# Mutating an antibody Fv against the At1g11300 bulb-type lectin domain

The surface covered by the antibody combined strands and loops, with aromatic and aliphatic side chains lying beside small polar ones and an aspartate. It belonged to the bulb-type lectin domain of At1g11300, a G-type lectin S-receptor-like serine/threonine-protein kinase from Arabidopsis thaliana. All structures and binding outcomes here were computed, and none was measured.

Target sequence: QERAFFSGKLNDSETIVSSFRTFRFGFFSPVNSTSRYAGIWYNSVSVQTVIWVANKDKPINDSSGVISVSQDGNLVVTDGQRRVLWSTNVSTQASANSTVAELLDSGNLVLKEASSDAYLWESF

Starting Fv: VH: QVQLQESGPGLVKPSQTLSLTCSFSGFSLSTSVPGVGWIRQPSGKGLEWLAHIFRRDEKLYNPSLKSRLTISKDTSKNQVSLKITSVTAADTAVYFCARPNLKGPGLDSWGQGTLVTVSS VL: DIQMTQSTSSLSASVGDRVTITCRASQSIFNSLNWYQQKPGKAVKLLIYWASKLQSGVPSRFSGSGSGTDYTLTISSLQQEDFATYFCQQEFNGRLTFGQGTKLEIK

Predicted starting complex, target first:
Amino acid sequence: QERAFFSGKLNDSETIVSSFRTFRFGFFSPVNSTSRYAGIWYNSVSVQTVIWVANKDKPINDSSGVISVSQDGNLVVTDGQRRVLWSTNVSTQASANSTVAELLDSGNLVLKEASSDAYLWESF
Amino acid sequence: QVQLQESGPGLVKPSQTLSLTCSFSGFSLSTSVPGVGWIRQPSGKGLEWLAHIFRRDEKLYNPSLKSRLTISKDTSKNQVSLKITSVTAADTAVYFCARPNLKGPGLDSWGQGTLVTVSS
Amino acid sequence: DIQMTQSTSSLSASVGDRVTITCRASQSIFNSLNWYQQKPGKAVKLLIYWASKLQSGVPSRFSGSGSGTDYTLTISSLQQEDFATYFCQQEFNGRLTFGQGTKLEIK
């Protein structure tokens, strides 16, 4: 759970944390809401401070959501019925087996091949 | 205790490359603070963010200026450098370096700034 | 890019006044907004981060509020040392943009 990257999936209870522990990525609910969004926030701030949201238009209303690297190498957010609510929608040259998502100390979430420094996609 | 200080050439001719150095003390990129950024302020105008560099060498650039900017660091000297190519009068400004806040967003420590004038 | 607008470029006030400075974002920034004070000859000072959190060492007469696109900085009782230029700044999505600044002058 103290990793800055993942290459399979994150369920509703799982997160990744940037190396300096400034930022966290995973599912959260806005204050006074049960809706679930995949997003990035400041890790140790007492008040929720969100800097990015993936499925901003399509909340999940339970804990069934999954963030994963799909077969085509894209980062996707799906609900309990496996509907894709959000996708990075990048080139299909990469595959799930070689692709990682990493949360950088800037708060930027990047998608890259495991052995490469070149980004396939970035949240900024 | 935390201090940042900018240094630069003062005067640069059009079309040349402007080089700036931020020297800092009271923290280190290798062990404590994740990054250093550059901001400028043209005379009588607001602040414009230029770039950030982080201890793992991640770099963020203002998209409107990215093709002309190069940020780099020398962790052993506690220095961060910025180069701006092909300068014009529009690059005349006070240049600041600053450090990200450790408790949340914002830039919690700034240098005093250094004026760079691109000759008319 | 997210543009930050401070509609008032200059504001005149007297010691003891309550002063409010406004800042508007071109889109929702989810409280990712900071306020800074700039005085000639001094380093820029962070006052408020995350819209409403007071930075350590900043007097309690400074406060921030707002949400969505509309944010304010309030000085509850203006002091001599508060005459300065104030900037808002957003960092949602990793790109920092600043308002144009509001200069607070002695009336």

Numbering is sequential along each chain, not by an antibody scheme.

In the starting model, heavy-chain CDR-H1 and CDR-H2 met target Phe20, and CDR-H2 also covered target Leu104 to Ser106. CDR-H3 rested on target Tyr42 and Thr49, while light-chain CDR-L2 and CDR-L3 followed the target from Val47 to Trp52. Each trial was built on and compared with the template, meaning the best design so far.

## Trial 1: light-chain Lys53Arg

Predicted binding was impaired under light-chain Lys53Arg. The CDR-L2 lysine had only grazed target Ser46, yet the variant could not be placed confidently on the target. Arginine preserves the charge, and so faint a contact did not explain the loss. The template stayed unchanged.

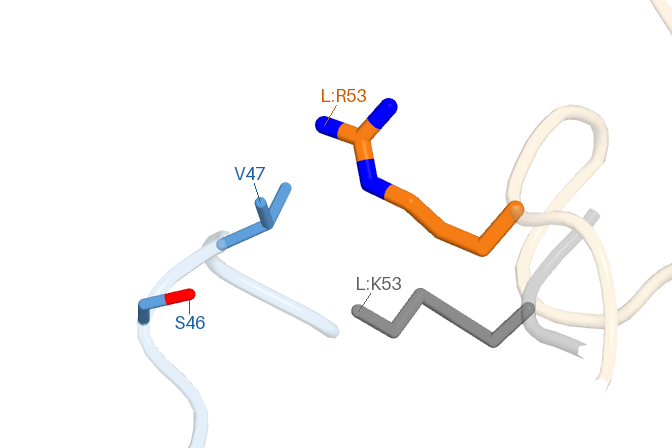
Light-chain Lys53Arg, with the old side chain in gray, the new one in orange, and target Ser46 and Val47 in blue. Here and below, any dashes link polar atoms that lie close in one sampled model; a bond that most other predictions lack is treated as absent in the text.

## Trial 2: heavy-chain Glu58Phe

In the heavy-chain Glu58Phe variant, modelled recognition of the target was far poorer. The CDR-H2 glutamate had lain against target Leu104 and hydrogen-bonded to target Ser106; with phenylalanine, no reliable binding mode emerged. A bulky ring unable to replace that bond probably suited this polar spot badly. Glutamate stayed.

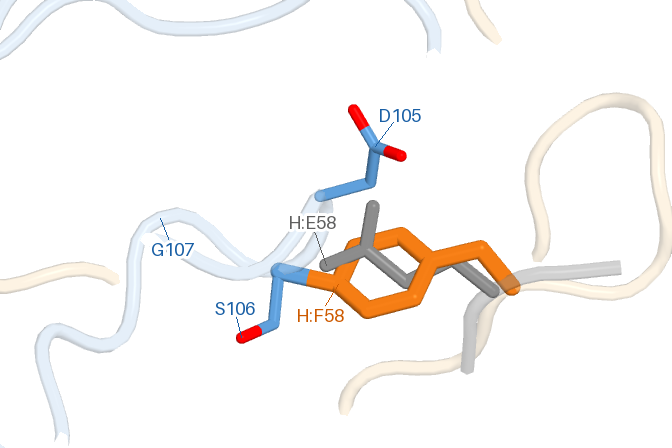
Heavy-chain Glu58Phe near target Asp105, Ser106 and Gly107, with the old binder laid onto the new pose.

## Trial 3: heavy-chain Arg56Asn

For heavy-chain Arg56Asn, the predicted outcome was a large loss of affinity. The CDR-H2 arginine had leaned on target Ser19 and hydrogen-bonded to it, whereas the variant's placement was uncertain. Asparagine is also polar, but may have lacked the necessary reach or charge. The mutation was dropped.

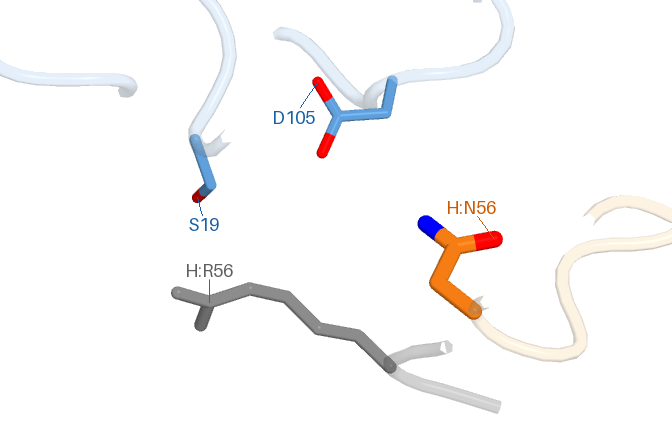
Heavy-chain Arg56Asn with target Ser19 and Asp105.

## Trial 4: light-chain Asn93Ile

Think of light-chain Asn93Ile as a predicted downgrade to binding. A backbone-to-backbone hydrogen bond between this CDR-L3 residue and target Ile51 gave way to glancing contact with target Ile51 and Phe124. Heavy-chain Arg55 also left target Phe20, and new hydrogen bonds to target Asn108 and Tyr42 did not compensate. Branching close to the backbone may have let isoleucine disturb the loop's pairing. Asparagine was retained.

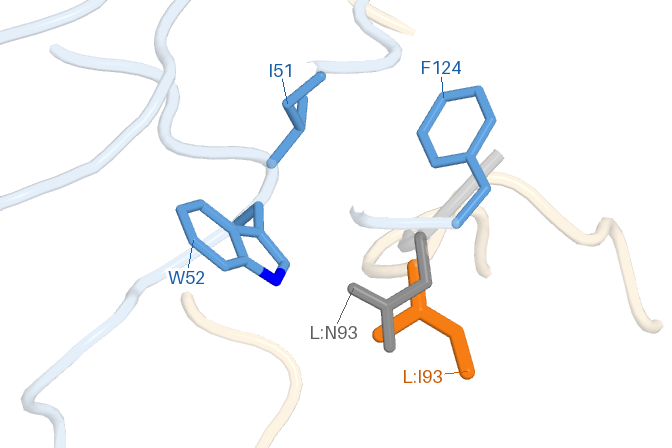
Light-chain Asn93Ile with target Ile51, Trp52 and Phe124.

## Trial 5: light-chain Ile29Met

In terms of predicted binding, light-chain Ile29Met made the Fv superior to the template. Neither side chain at this CDR-L1 position held a steady target contact. Nearby, light-chain Phe30 gained packing against target Val50, while light-chain Trp50 lost its packing and hydrogen bond with target Gln48. The benefit was probably indirect, perhaps because flexible methionine let the loop settle differently. This variant became the template.

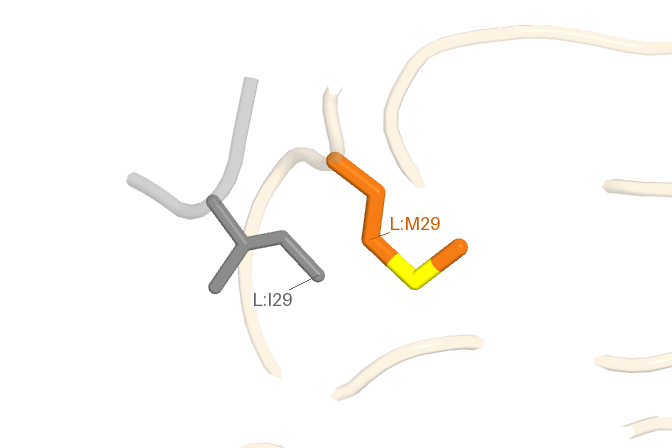
Light-chain Ile29Met, with no target residue close enough to be drawn.

## Trial 6: heavy-chain Arg55Phe

Under heavy-chain Arg55Phe, computed binding was probably impaired. Both side chains at this CDR-H2 position rested against target Phe20, but the pose shifted. Heavy-chain Leu60 left target Phe124, light-chain Phe30 replaced light-chain Trp50 in packing against target Thr49, and light-chain Glu91 lost a hydrogen bond to target Tyr42. Any cost seemed to come from this wider rearrangement. The template was kept.

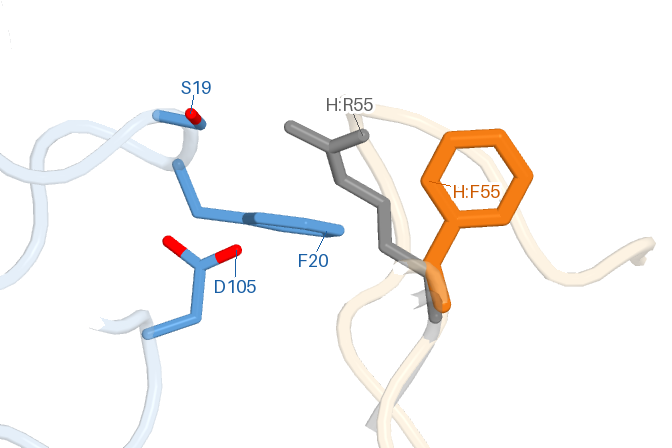
Heavy-chain Arg55Phe with target Ser19, Phe20 and Asp105.

## Trial 7: light-chain Lys53Arg

In the light-chain Lys53Arg variant of the current template, predicted recognition was intact. Neither lysine nor arginine engaged the target consistently, which fitted a neutral result, although the contacts did not explain the difference from trial 1. The mutation was not adopted.

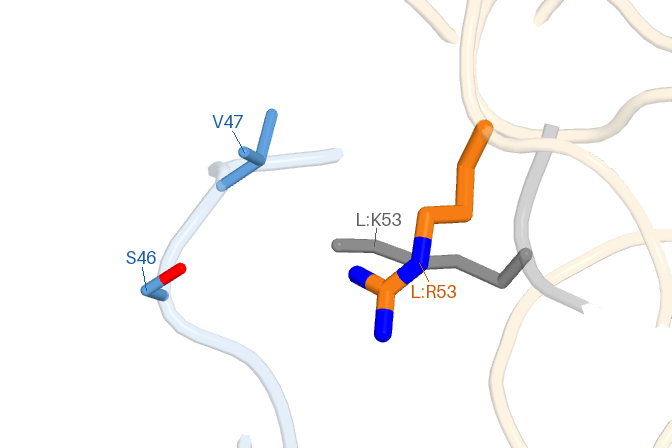
Light-chain Lys53Arg with target Ser46 and Val47.

## Trial 8: heavy-chain Val33Ile, Pro34Val and Glu58His

Heavy-chain Val33Ile, Pro34Val and Glu58His together brought a large predicted loss of affinity. In the template, heavy-chain Val33 had brushed target Phe20 and heavy-chain Pro34 had packed against it, while the glutamate touched target Leu104 and hydrogen-bonded to target Ser106 and Asn108. The variant gave no dependable complex. Losing proline's rigidity or glutamate's bonds could have mattered, but no single mutation could be blamed. All were discarded.

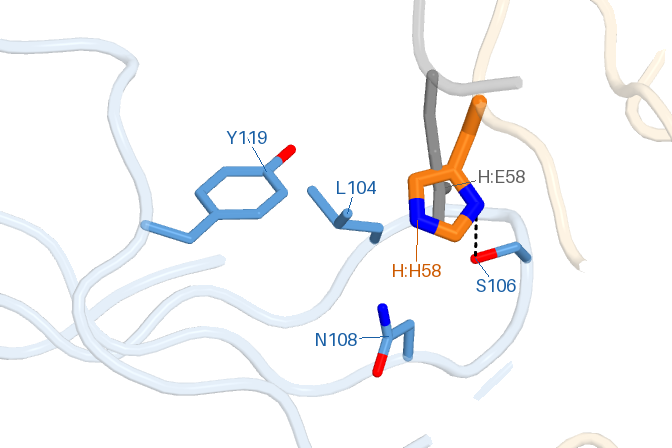
Heavy-chain Glu58His with target Leu104, Ser106, Asn108 and Tyr119.

## Trial 9: heavy-chain Glu58His

On its own, heavy-chain Glu58His amounted to a downgrade in modelled binding. Histidine kept the packing against target Leu104 but lost the hydrogen bonds to target Ser106 and Asn108. Added contact between light-chain Phe30 and target Thr49 did not make up the difference. Together with trial 2, this suggested that the site needed the carboxylate's hydrogen bonding as well as packing. Glutamate remained.

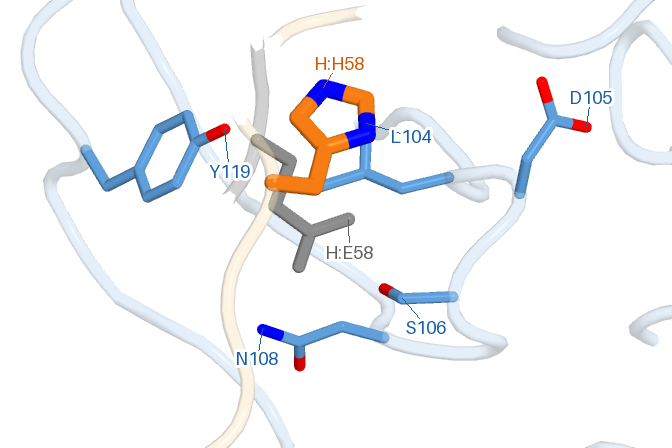
Heavy-chain Glu58His among target Leu104, Asp105, Ser106 and Asn108.

## Trial 10: heavy-chain Val33Gly

In expected binding, heavy-chain Val33Gly left the Fv on par with the template. Valine and glycine alike only skimmed target Phe20, so this CDR-H1 side chain seemed dispensable. Heavy-chain Pro105 gained packing with target Thr49, and heavy-chain Glu58 with target Asn108, though it also neared the like charge of target Glu122. The template kept valine.

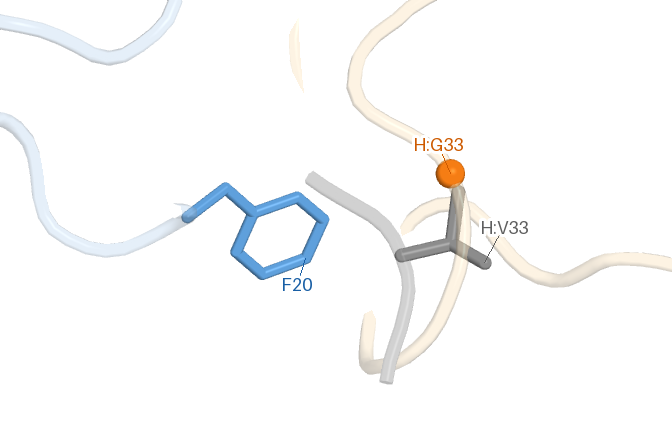
Heavy-chain Val33Gly with target Phe20.

## Trial 11: light-chain Phe30Tyr

Predicted binding was preserved under light-chain Phe30Tyr. The CDR-L1 ring stayed on target Val50 and also reached target Val53. Light-chain Asn31 settled against target Gln48 and Thr49, and light-chain Ser32 hydrogen-bonded to that threonine. Either aromatic residue apparently fitted, but the extra contacts brought no clear advantage, and phenylalanine stayed.

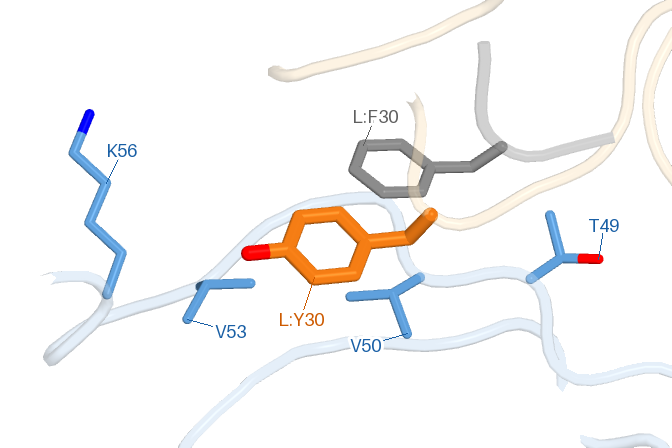
Light-chain Phe30Tyr with target Thr49, Val50, Val53 and Lys56.

## Trial 12: heavy-chain Thr31Val

In the heavy-chain Thr31Val variant, computed recognition was essentially unchanged. Replacing a hydroxyl with a methyl group turned a marginal CDR-H1 contact with target Phe20 into packing, and light-chain Lys53 met target Val47. A nonpolar group suits an aromatic neighbour, but it seemed to add little here. The mutation was not carried forward.

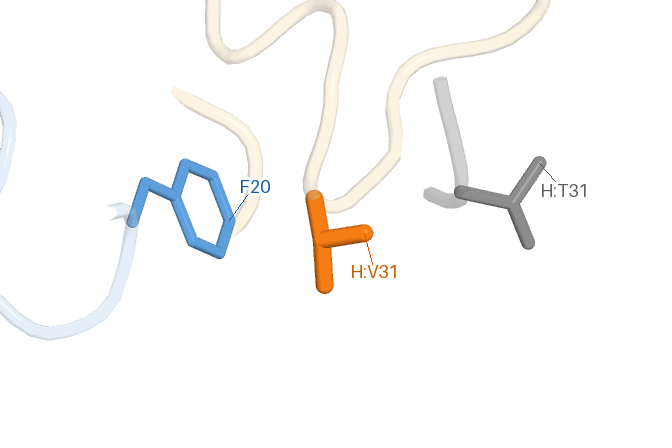
Heavy-chain Thr31Val near target Phe20, with the old binder laid onto the new pose.

## Trial 13: light-chain Asn31Gly, Trp50Val and Lys53Arg

For light-chain Asn31Gly, Trp50Val and Lys53Arg combined, the predicted outcome was a large gain of affinity. The CDR-L2 tryptophan had spread across target Tyr42, Ser44, Val47 and Thr49, hydrogen-bonding to the threonine. The smaller valine sat against target Val45 and Val47. Arginine formed a hydrogen bond to target Ser46, where lysine had held no lasting contact. In CDR-L1, asparagine's faint touch on target Thr49 became glycine's on target Val50.

Removing bulk may have let the light chain fit this valine-rich loop more closely, bringing arginine within reach of its partner. Arginine alone had not helped, and the other mutations were not isolated, so the credit belonged to the set. All three entered the template.

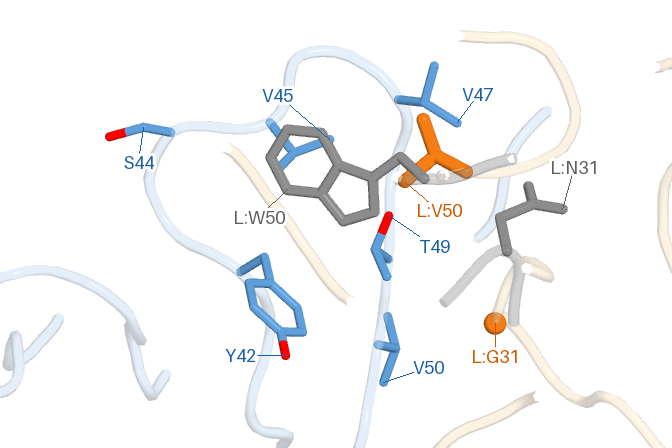
Light-chain Trp50Val and Asn31Gly with target Tyr42, Ser44, Val45, Val47, Thr49 and Val50.

## Trial 14: heavy-chain Arg55Phe

On this template, think of heavy-chain Arg55Phe as a slight predicted upgrade to binding. Arginine had packed against target Phe20 and formed a salt bridge with target Asp105. Phenylalanine made no persistent contact, but heavy-chain Arg56 took over the bridge. Heavy-chain Pro34 and Phe54 lost their packing with target Phe20 and Asp105, respectively.

The handover, not seen in trial 6, may explain why the same mutation fared differently: its value seemed to depend on how its neighbours adjusted. The variant became the template.

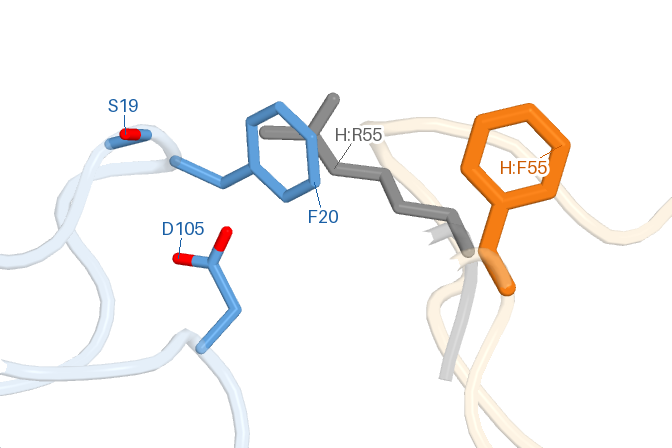
Heavy-chain Arg55Phe alongside target Ser19, Phe20 and Asp105.

## Trial 15: heavy-chain Pro105Met

In terms of modelled binding, heavy-chain Pro105Met made the Fv inferior to the template. Methionine kept the CDR-H3 contacts with target Tyr42 and Thr49 and added target Val45. CDR-H2 gained packing too, but heavy-chain Arg56 lost its salt bridge to target Asp105, and heavy-chain Glu58 its hydrogen bonds to target Ser106 and Asn108. The longer, more flexible residue may have nudged the heavy chain out of polar alignment. Proline was retained.

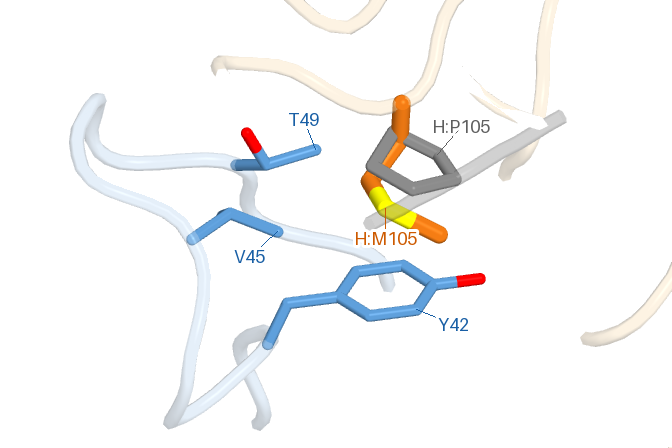
Heavy-chain Pro105Met with target Tyr42, Val45 and Thr49.

## Trial 16: heavy-chain Glu58His with light-chain Val50Trp and Asn93Ser

Under heavy-chain Glu58His with light-chain Val50Trp and Asn93Ser, predicted binding was severely impaired. The replaced residues had supplied, respectively, hydrogen bonds to target Ser106 and Asn108, packing with target Val45 and Val47, and backbone pairing with target Ile51. The variant had no trustworthy placement. Histidine had been unfavorable alone, and restored tryptophan may have crowded the loop, but their shares and serine's could not be separated. None was kept.

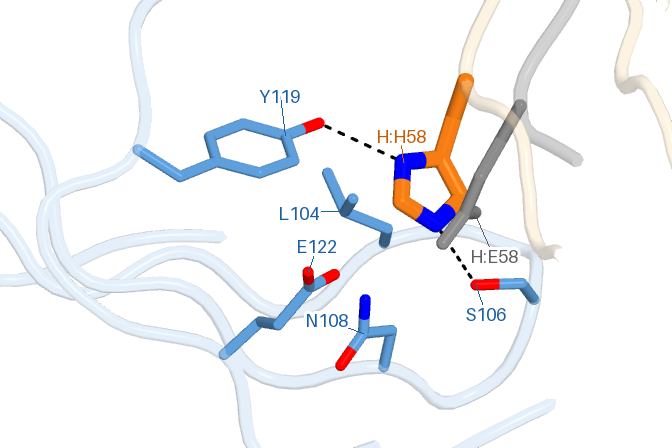
Heavy-chain Glu58His with target Leu104, Ser106, Asn108 and Glu122.

## Trial 17: heavy-chain Arg56Trp

In the heavy-chain Arg56Trp variant, predicted recognition was far poorer. Arginine had lain against target Phe20 while pairing with target Asp105; with tryptophan, the binding mode was unresolved. Since both a small amide and a large ring fared badly here, a long, positively charged side chain was probably what mattered. Arginine stayed.

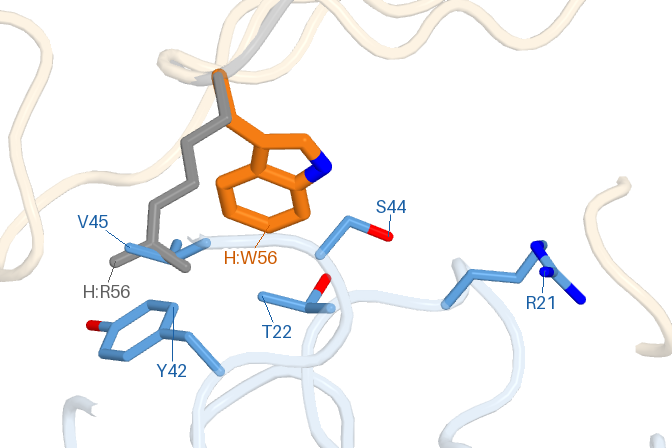
Heavy-chain Arg56Trp with target Arg21, Thr22, Tyr42, Ser44 and Val45, the old binder laid onto the new pose.

## The best design

The best design came from trial 14. It carried heavy-chain Arg55Phe and light-chain Ile29Met, Asn31Gly, Trp50Val and Lys53Arg. Its interface was modelled confidently, and it was predicted to bind far better than the starting Fv.

Final Fv: VH: QVQLQESGPGLVKPSQTLSLTCSFSGFSLSTSVPGVGWIRQPSGKGLEWLAHIFFRDEKLYNPSLKSRLTISKDTSKNQVSLKITSVTAADTAVYFCARPNLKGPGLDSWGQGTLVTVSS VL: DIQMTQSTSSLSASVGDRVTITCRASQSMFGSLNWYQQKPGKAVKLLIYVASRLQSGVPSRFSGSGSGTDYTLTISSLQQEDFATYFCQQEFNGRLTFGQGTKLEIK

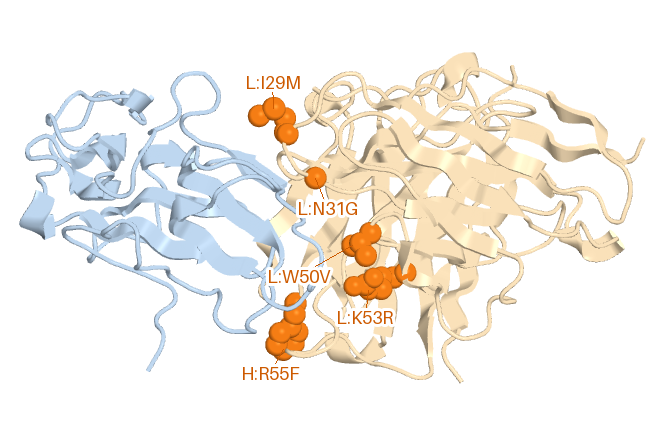
The whole final complex, with the target in pale blue, the binder in pale orange, and side chains that differ from the start as orange spheres.

## What this target wants from a binder

On the heavy-chain side, the predictions favored specific polar partners: Glu58 hydrogen-bonding to target Ser106 and Asn108, despite nearby target Glu122, and Arg56 spanning target Phe20 and Asp105. Compact heavy-chain Pro105 suited target Tyr42 and Thr49, while heavy-chain positions 31 and 33 tolerated the single mutations tried.

On the light-chain side, they favored hydrophobic fit and backbone pairing. In the final model, light-chain Phe30 nestled among target Phe28, Pro30, Tyr37, Val50 and Val53, pairing its backbone with that of target Val50, and light-chain Met29 reached target Val53 and Lys56. Small light-chain Gly31 and Val50 were favored as a set with Arg53. In CDR-L3, Glu91 hydrogen-bonded to target Tyr42, light-chain Phe92 covered target Val50 to Trp52, and light-chain Asn93 paired with the backbone of target Ile51, though only the last of these was varied.

The predictions argued against rings at heavy-chain position 58, uncharged replacements for heavy-chain Arg56, methionine at heavy-chain position 105 and isoleucine at light-chain position 93. Extra packing did not repay the loss of the polar anchors. Light-chain Lys53Arg and heavy-chain Arg55Phe were favored only in the right company, so each mutation had to be judged with the rest of the interface in place.